User: The target is kynureninase from unclassified Anaerolineae.

Target sequence: MQTFSPSRSFALNAALDPLLDAGLERMRRKSILLTDYLTYLTDTILVPLGFELGSPRDFERRGSHVSLRHPDAYCVIRALVDEMNVIPDFREPDNIRFGLAPLYTTFAEVWDTVDRIRTVIVEKRHEKYSRERLAVT

Starting binder: QSEFEMKKEWASEYLEEHLYELKMEGKGDSANAKAIEKYKKELEEAEDEEELKAAMRAFSEEFPQYASGLEPLLQ

The predicted pose of the binder on its target:
Amino acid sequence: MQTFSPSRSFALNAALDPLLDAGLERMRRKSILLTDYLTYLTDTILVPLGFELGSPRDFERRGSHVSLRHPDAYCVIRALVDEMNVIPDFREPDNIRFGLAPLYTTFAEVWDTVDRIRTVIVEKRHEKYSRERLAVT
Amino acid sequence: QSEFEMKKEWASEYLEEHLYELKMEGKGDSANAKAIEKYKKELEEAEDEEELKAAMRAFSEEFPQYASGLEPLLQ
Repeated sequence: MQTFSPSRSFALNAALDPLLDAGLERMRRKSILLTDYLTYLTDTILVPLGFELGSPRDFERRGSHVSLRHPDAYCVIRALVDEMNVIPDFREPDNIRFGLAPLYTTFAEVWDTVDRIRTVIVEKRHEKYSRERLAVT
Repeated sequence: QSEFEMKKEWASEYLEEHLYELKMEGKGDSANAKAIEKYKKELEEAEDEEELKAAMRAFSEEFPQYASGLEPLLQ
């Protein structure tokens, strides 16, 4: 039974399959390049400032996220959100997660984010925030 | 892929982002777009880190407004 192999809709989709495959491959390549770039910047700039890479270096199924660890992660995130317009996810106790969507994220934005994290630490903007509550008076 | 090859790709992608912006503004045939294409080619043809850095520095000199984005690759 060969009812609508060359239907107008099916034929259009079939004609676009090579373009769709090329687009997906390009997005996968960009995703790898973006996460490798953030990893490189972490190693060269952020590790000397007390950060650790919290994600596997060998890219696995996650693809689009990079995780950093820092003992002051909560306060760093507070400074990033309040002063630098950078909004990562915080995961207890010390994890900062960045989503790097290849469709929307640029290499300039990755660098800009790392530079803002560096600024927070170097200028000690995180030190005015606290996660502790005064429990005893 | 070596760190040198990755730096070439990261620098090339950074320049491509600016070339894309010009194309979206209808300026794909402008002198600036052609200059960026020239620098992308020089980056891609670099055979070692010294040549790559020279191309990045030449780009940064012609386009100082974009120089900061290459700073981490010039270390």

Reply: All structures and binding outcomes here are computed predictions, not measurements.

User: In round 1, is E9Y+W10A+G69F+E71W expected to bind less well than the starting binder?

Reply: Yes, it is expected to bind less well. Binder W10 lies against target D36, Y37, Y40 and F107 and hydrogen-bonds to the backbone of L33, whereas alanine reaches only Y37 and F107. The new aromatic residues all find contacts and the pose shifts, but they may not make up for the lost tryptophan.

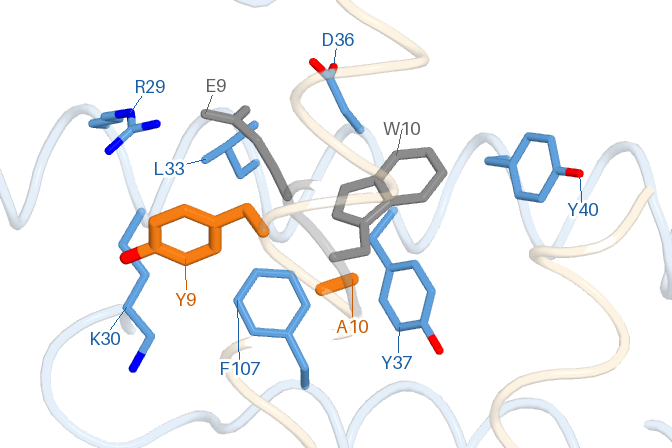
W10A and E9Y near target L33, Y37, Y40 and F107, with old side chains gray, new ones orange and target residues blue. Only one of the repeated predictions is pictured each time, with dashes for its possible hydrogen bonds; the text follows the consensus of the predictions, so the two can differ.

User: Suppose round 2 swaps in E17H. Is that an upgrade?

Reply: No, a large predicted downgrade. Binder E17 touches target T106 and F107 and hydrogen-bonds to the backbone of F107 and A108. With histidine, no reliable pose emerges. A carboxylate probably suits the exposed backbone amides at the start of this target helix much better.

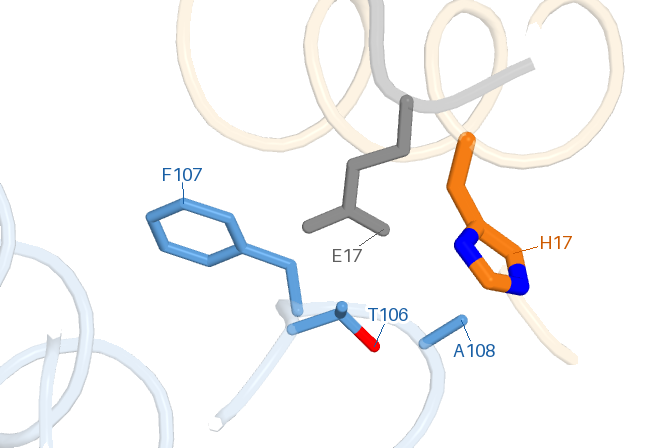
E17H beside target T106, F107 and A108.

User: Does E9R+W10N+Y14A+E71R, in round 3, make the binder less effective?

Reply: Yes, it is predicted to be far less effective. The binder sits differently, with R71 forming a salt bridge to target D112. In its first helix, N10 retains only target F107, while R9 and A14 hardly reach the surface. Removing so much aromatic bulk is a plausible cause.

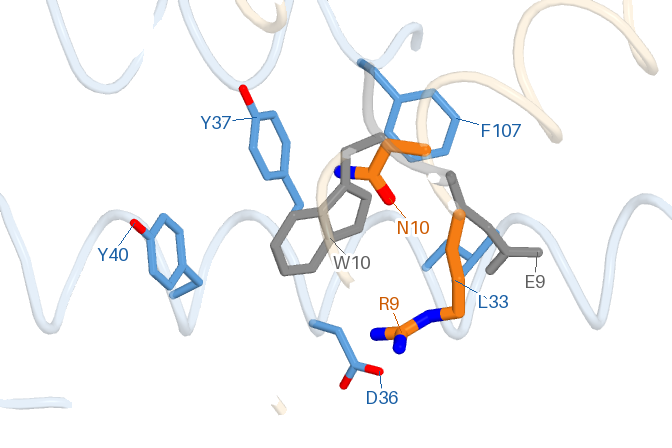
W10N and E9R near target L33, Y37, Y40 and F107.

User: For round 4, tell me whether E3L improves predicted affinity.

Reply: Yes, predicted affinity improves, making this the best design so far. Binder position 3, early in the first helix, rests against target Y40 before and after, and binder W10 gains contact with target L33. Leucine likely makes a better partner for the aromatic ring than charged glutamate does.

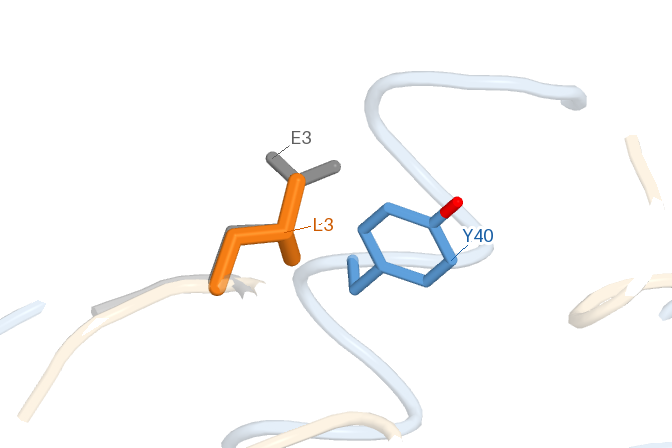
E3L beside target Y40.

User: With L3 carried into round 5, does E9I+E13L+Y14W+L73E still hold onto the target as well?

Reply: No, its modelled hold is far weaker. Beforehand, binder E9 forms a salt bridge with target R29, binder E13 and Y14 meet target F107 and A108 respectively, and binder L73 grazes target Y37 and Y40. The variant cannot be placed with confidence, so the contacts single out no culprit.

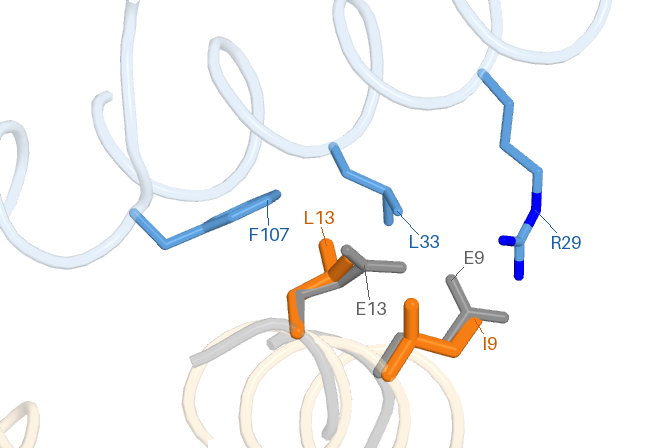
E13L and E9I laid onto the earlier pose, near target R29, L33 and F107.

User: Is M6F+E9D+E13S+G69Q expected to bind less well in round 6?

Reply: Yes, it is predicted to bind much less well. In a shifted pose, binder F6 meets target D36 and Y40, and the binder's loop residue Q69 reaches target Y37, A108 and W111. However, D9 loses the salt bridge to target R29, S13 leaves target F107, and binder W10 slips off target D36 and Y40. Those losses may outweigh the gains.

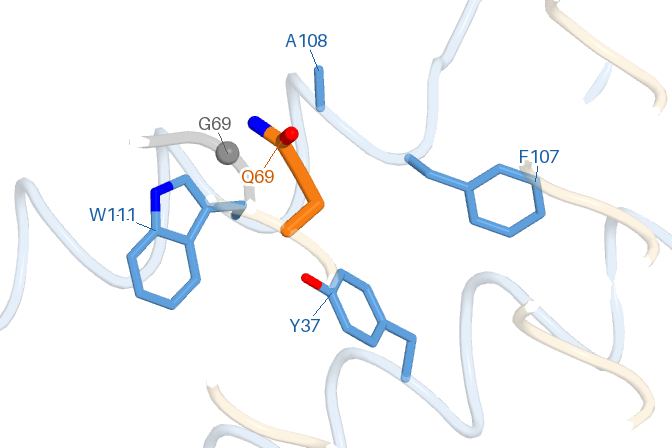
G69Q among target Y37, F107, A108 and W111.

User: Suppose round 7 makes only E13D. Would that be an upgrade?

Reply: No, the prediction is a steep downgrade. Binder E13 leans on target F107, and the aspartate variant has no dependable pose. Since the charge is unchanged, the shorter side chain may lose contact with the ring or put its carboxylate somewhere unfavorable.

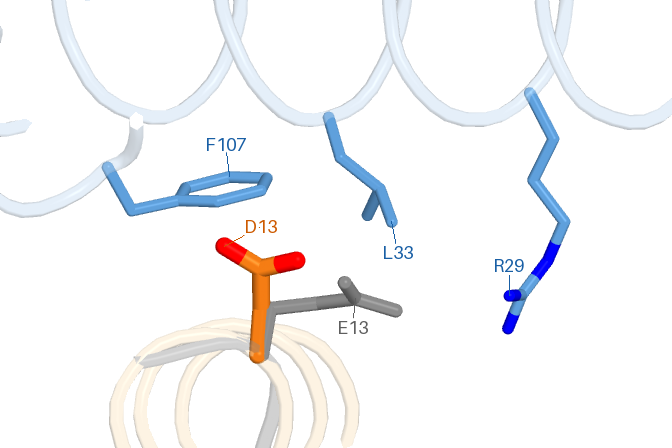
E13D laid onto the earlier pose, near target R29, L33 and F107.

User: In round 8, does E17D render the binder less effective?

Reply: No, it is predicted to be about equally effective, and the best design so far stands. Binder D17 keeps the hydrogen bonds to the backbone of target F107 and A108, along with the T106 contact. This site appears to accept an acid of either length.

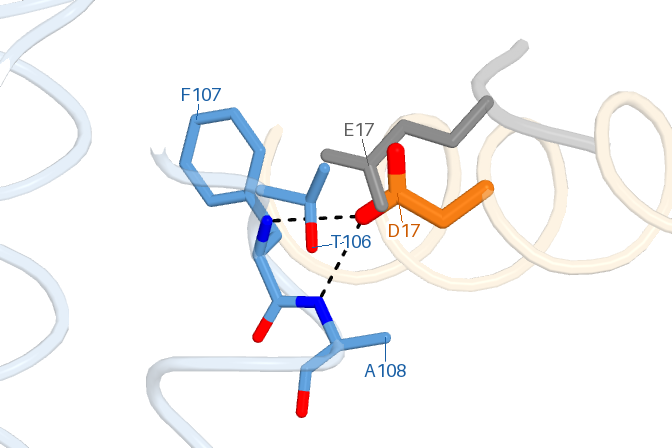
E17D beside target T106, F107 and A108.

User: Does S68G improve computed affinity in round 9?

Reply: No, computed affinity is steady, so it is not kept. This binder loop position loses its backbone hydrogen bond to target W111, and binder W10 leaves target F107. New backbone hydrogen bonds from binder G69 and P72 to target Y37 and Y40 may compensate.

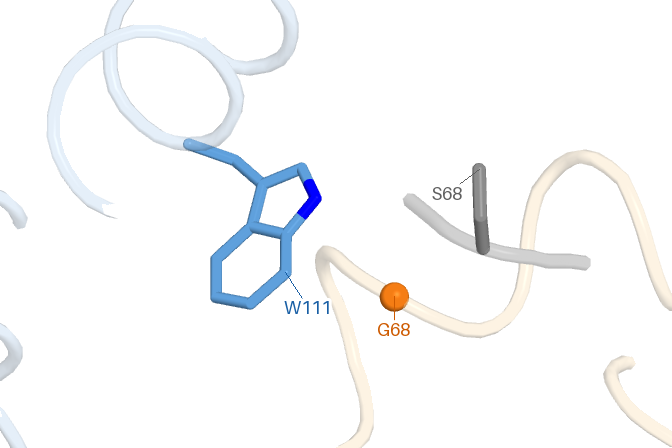
S68G beside target W111.

User: In round 10, does E13K+E17V+S68H+E71K hold on as well as the best design so far?

Reply: No, it is predicted to hold on far less well, and no trustworthy pose emerges. The replaced residues engage target T106, F107, A108 and W111. Valine's side chain cannot make the hydrogen bonds of binder E17, and both lysines reverse a charge, but their separate effects are unknown.

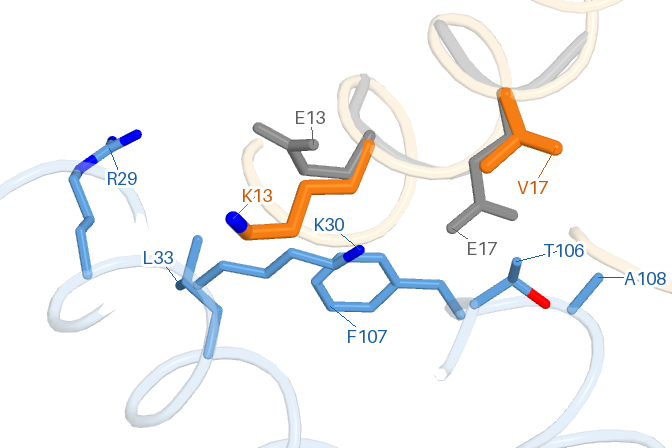
E17V and E13K laid onto the earlier pose, near target K30, L33, T106 and F107.

User: Is Y14A+E17D+E62Q+S68G expected to bind less well in round 11?

Reply: No, better binding is expected, and all four mutations enter the best design so far. Binder A14 touches target F107, where tyrosine touches A108. Binder D17 adds a salt bridge to target K30 while still bonding to the F107 backbone. G68 only skims the target, and position 62 has no lasting contact either way. Elsewhere, binder G69 and E71 gain hydrogen bonds to target Y37 and W111 respectively.

E17D and S68G are each predicted to be neutral alone, so the smaller side chains may help the binder settle in combination. No single mutation can take the credit.

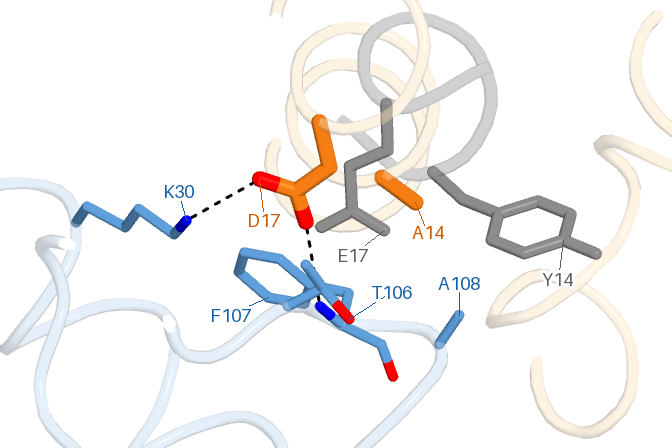
E17D and Y14A near target K30, T106, F107 and A108.

User: Suppose round 12 adds K7V+E13M+G68E+P72W to that design. Is that an upgrade?

Reply: No, a large computed downgrade. Binder M13 spreads from target L33 and F107 to R26, R29 and K30, E68 meets target A108, and W72 retains target L41 and W111 but not Y37. Meanwhile, V7 leaves target Y40, and binder D17 and E71 lose their hydrogen bonds to target F107 and W111. Broader contact seems a poor substitute for those specific interactions.

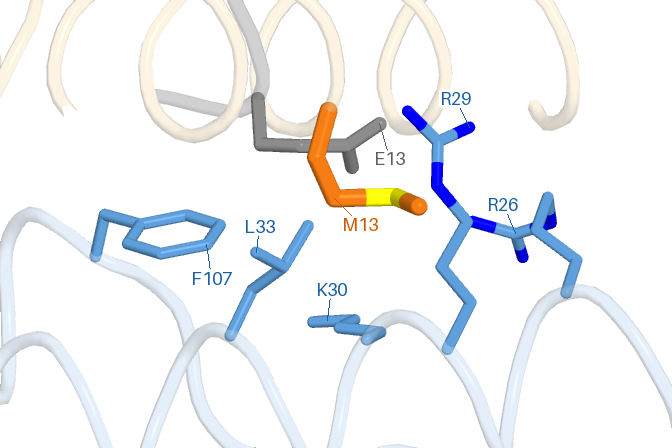
E13M among target R26, R29, K30, L33 and F107.

User: Does E9Y+E13N+E16Q+E71M make the binder less effective in round 13?

Reply: No, modelled binding is about the same, and the mutations are not kept. Binder Y9, N13 and M71 still touch target L33, F107 and W111 respectively. Q16 loses a salt bridge to target R26, and the hydrogen bond to target W111 passes from binder position 71 to the G68 backbone. Asparagine is about as short as aspartate, so length alone probably does not explain E13D.

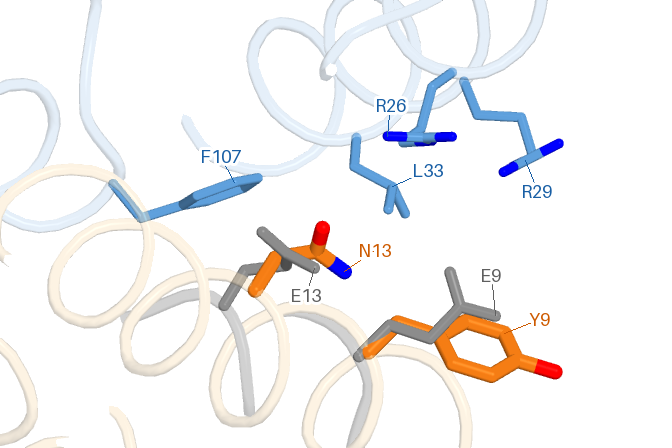
E13N and E9Y near target R26, R29, L33 and F107.

User: For round 14, tell me whether L73F improves predicted affinity.

Reply: No, predicted affinity is steady, so leucine stays. In the binder's fourth helix, L73 only brushes target Y37 and Y40, while phenylalanine settles against Y37. Binder G69 and P72 lose their own contacts with that ring, and binder A14 leaves target F107, suggesting an even trade.

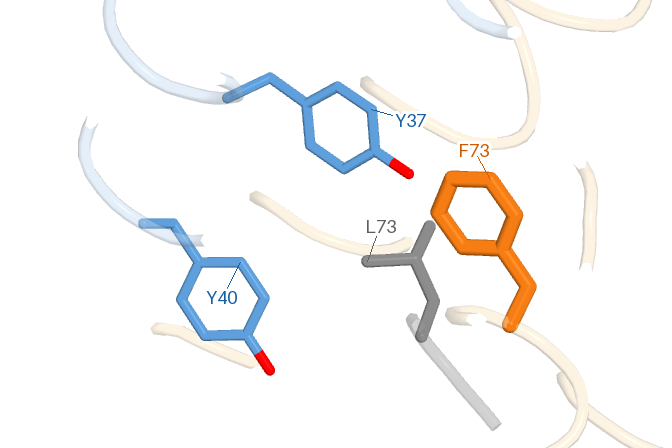
L73F beside target Y37 and Y40.

User: Does L3A+E13Y+A14R+E16K, in round 15, still hold on as well?

Reply: No, its predicted hold is weaker. Binder Y13 keeps target L33 and F107, and R14 hydrogen-bonds to target Y37 while touching F107, A108 and W111. But A3 no longer reaches target Y40, and the salt bridges to target R26 and K30 disappear, as does binder E71's hydrogen bond. Losing the helpful leucine may contribute, as may placing lysine near a positive patch.

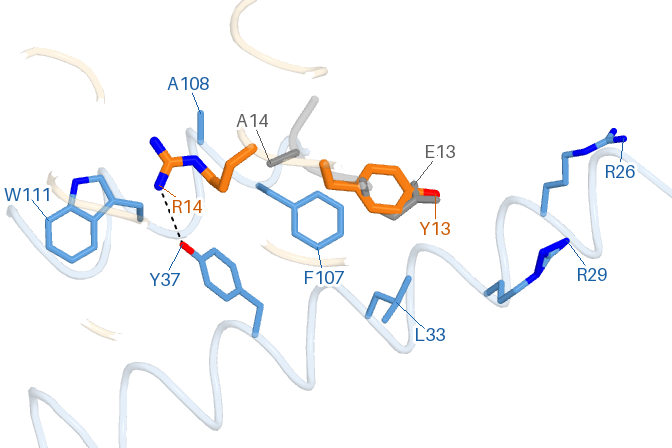
E13Y and A14R near target L33, Y37, F107 and W111.

User: In round 16, is the E21D variant expected to bind less well?

Reply: No, comparable binding is predicted, and the best design so far is unchanged. Neither acid at this position in the binder's first helix makes lasting contact with the target, which probably explains the indifference.

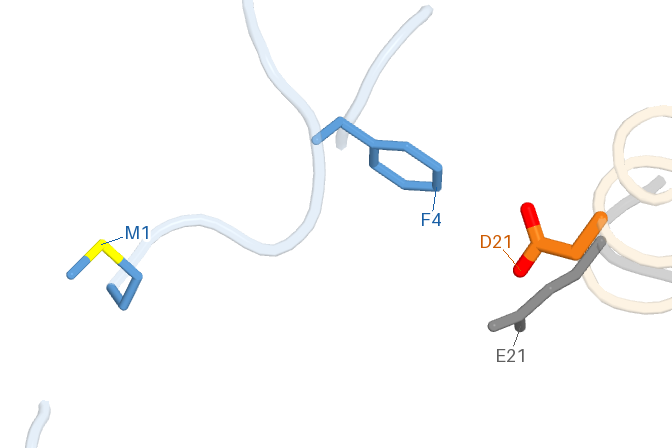
E21D shown with target M1 and F4.

User: Which design is best overall, and what does this target want from a binder?

Reply: The best is the round 11 design, E3L+Y14A+E17D+E62Q+S68G relative to the start. It has a confidently modelled interface and is predicted to bind better than the starting binder.

Final binder: QSLFEMKKEWASEALEDHLYELKMEGKGDSANAKAIEKYKKELEEAEDEEELKAAMRAFSEQFPQYAGGLEPLLQ

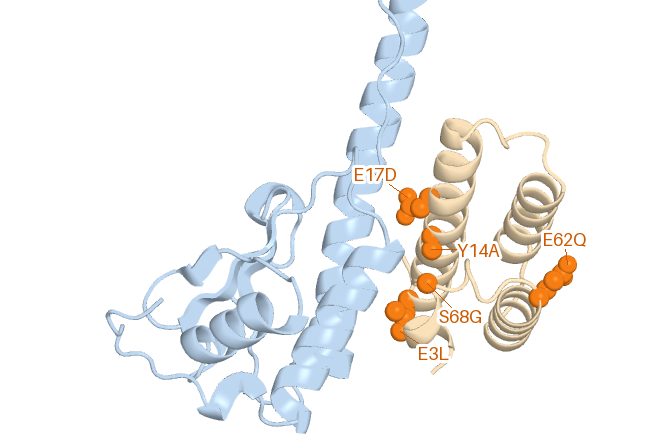
The whole final complex, with the target pale blue, the binder pale orange and side chains that differ from the start as orange spheres.

The predictions favor a first helix that covers the target's nonpolar surface. That means leucine at binder position 3, joining K7 against target Y40, and probably tryptophan at 10, spanning target L33, Y37, Y40 and F107, though W10 is only replaced alongside other mutations. Binder position 17 does best with an acid that bonds to the target backbone at F107. Glutamate is the safest choice at 13, with asparagine tolerated in one combination, and alanine fits at 14 in the company of the other round 11 mutations. Further along, binder G69, E71 and P72 engage the target patch of Y37, L41 and W111. Binder positions 9, 16 and 71 allow some variation.

The predictions argue against histidine at 17 and aspartate at 13. Less directly, they discourage shrinking L3 or W10, turning interface acids into lysines, and adding bulk at the expense of existing hydrogen bonds.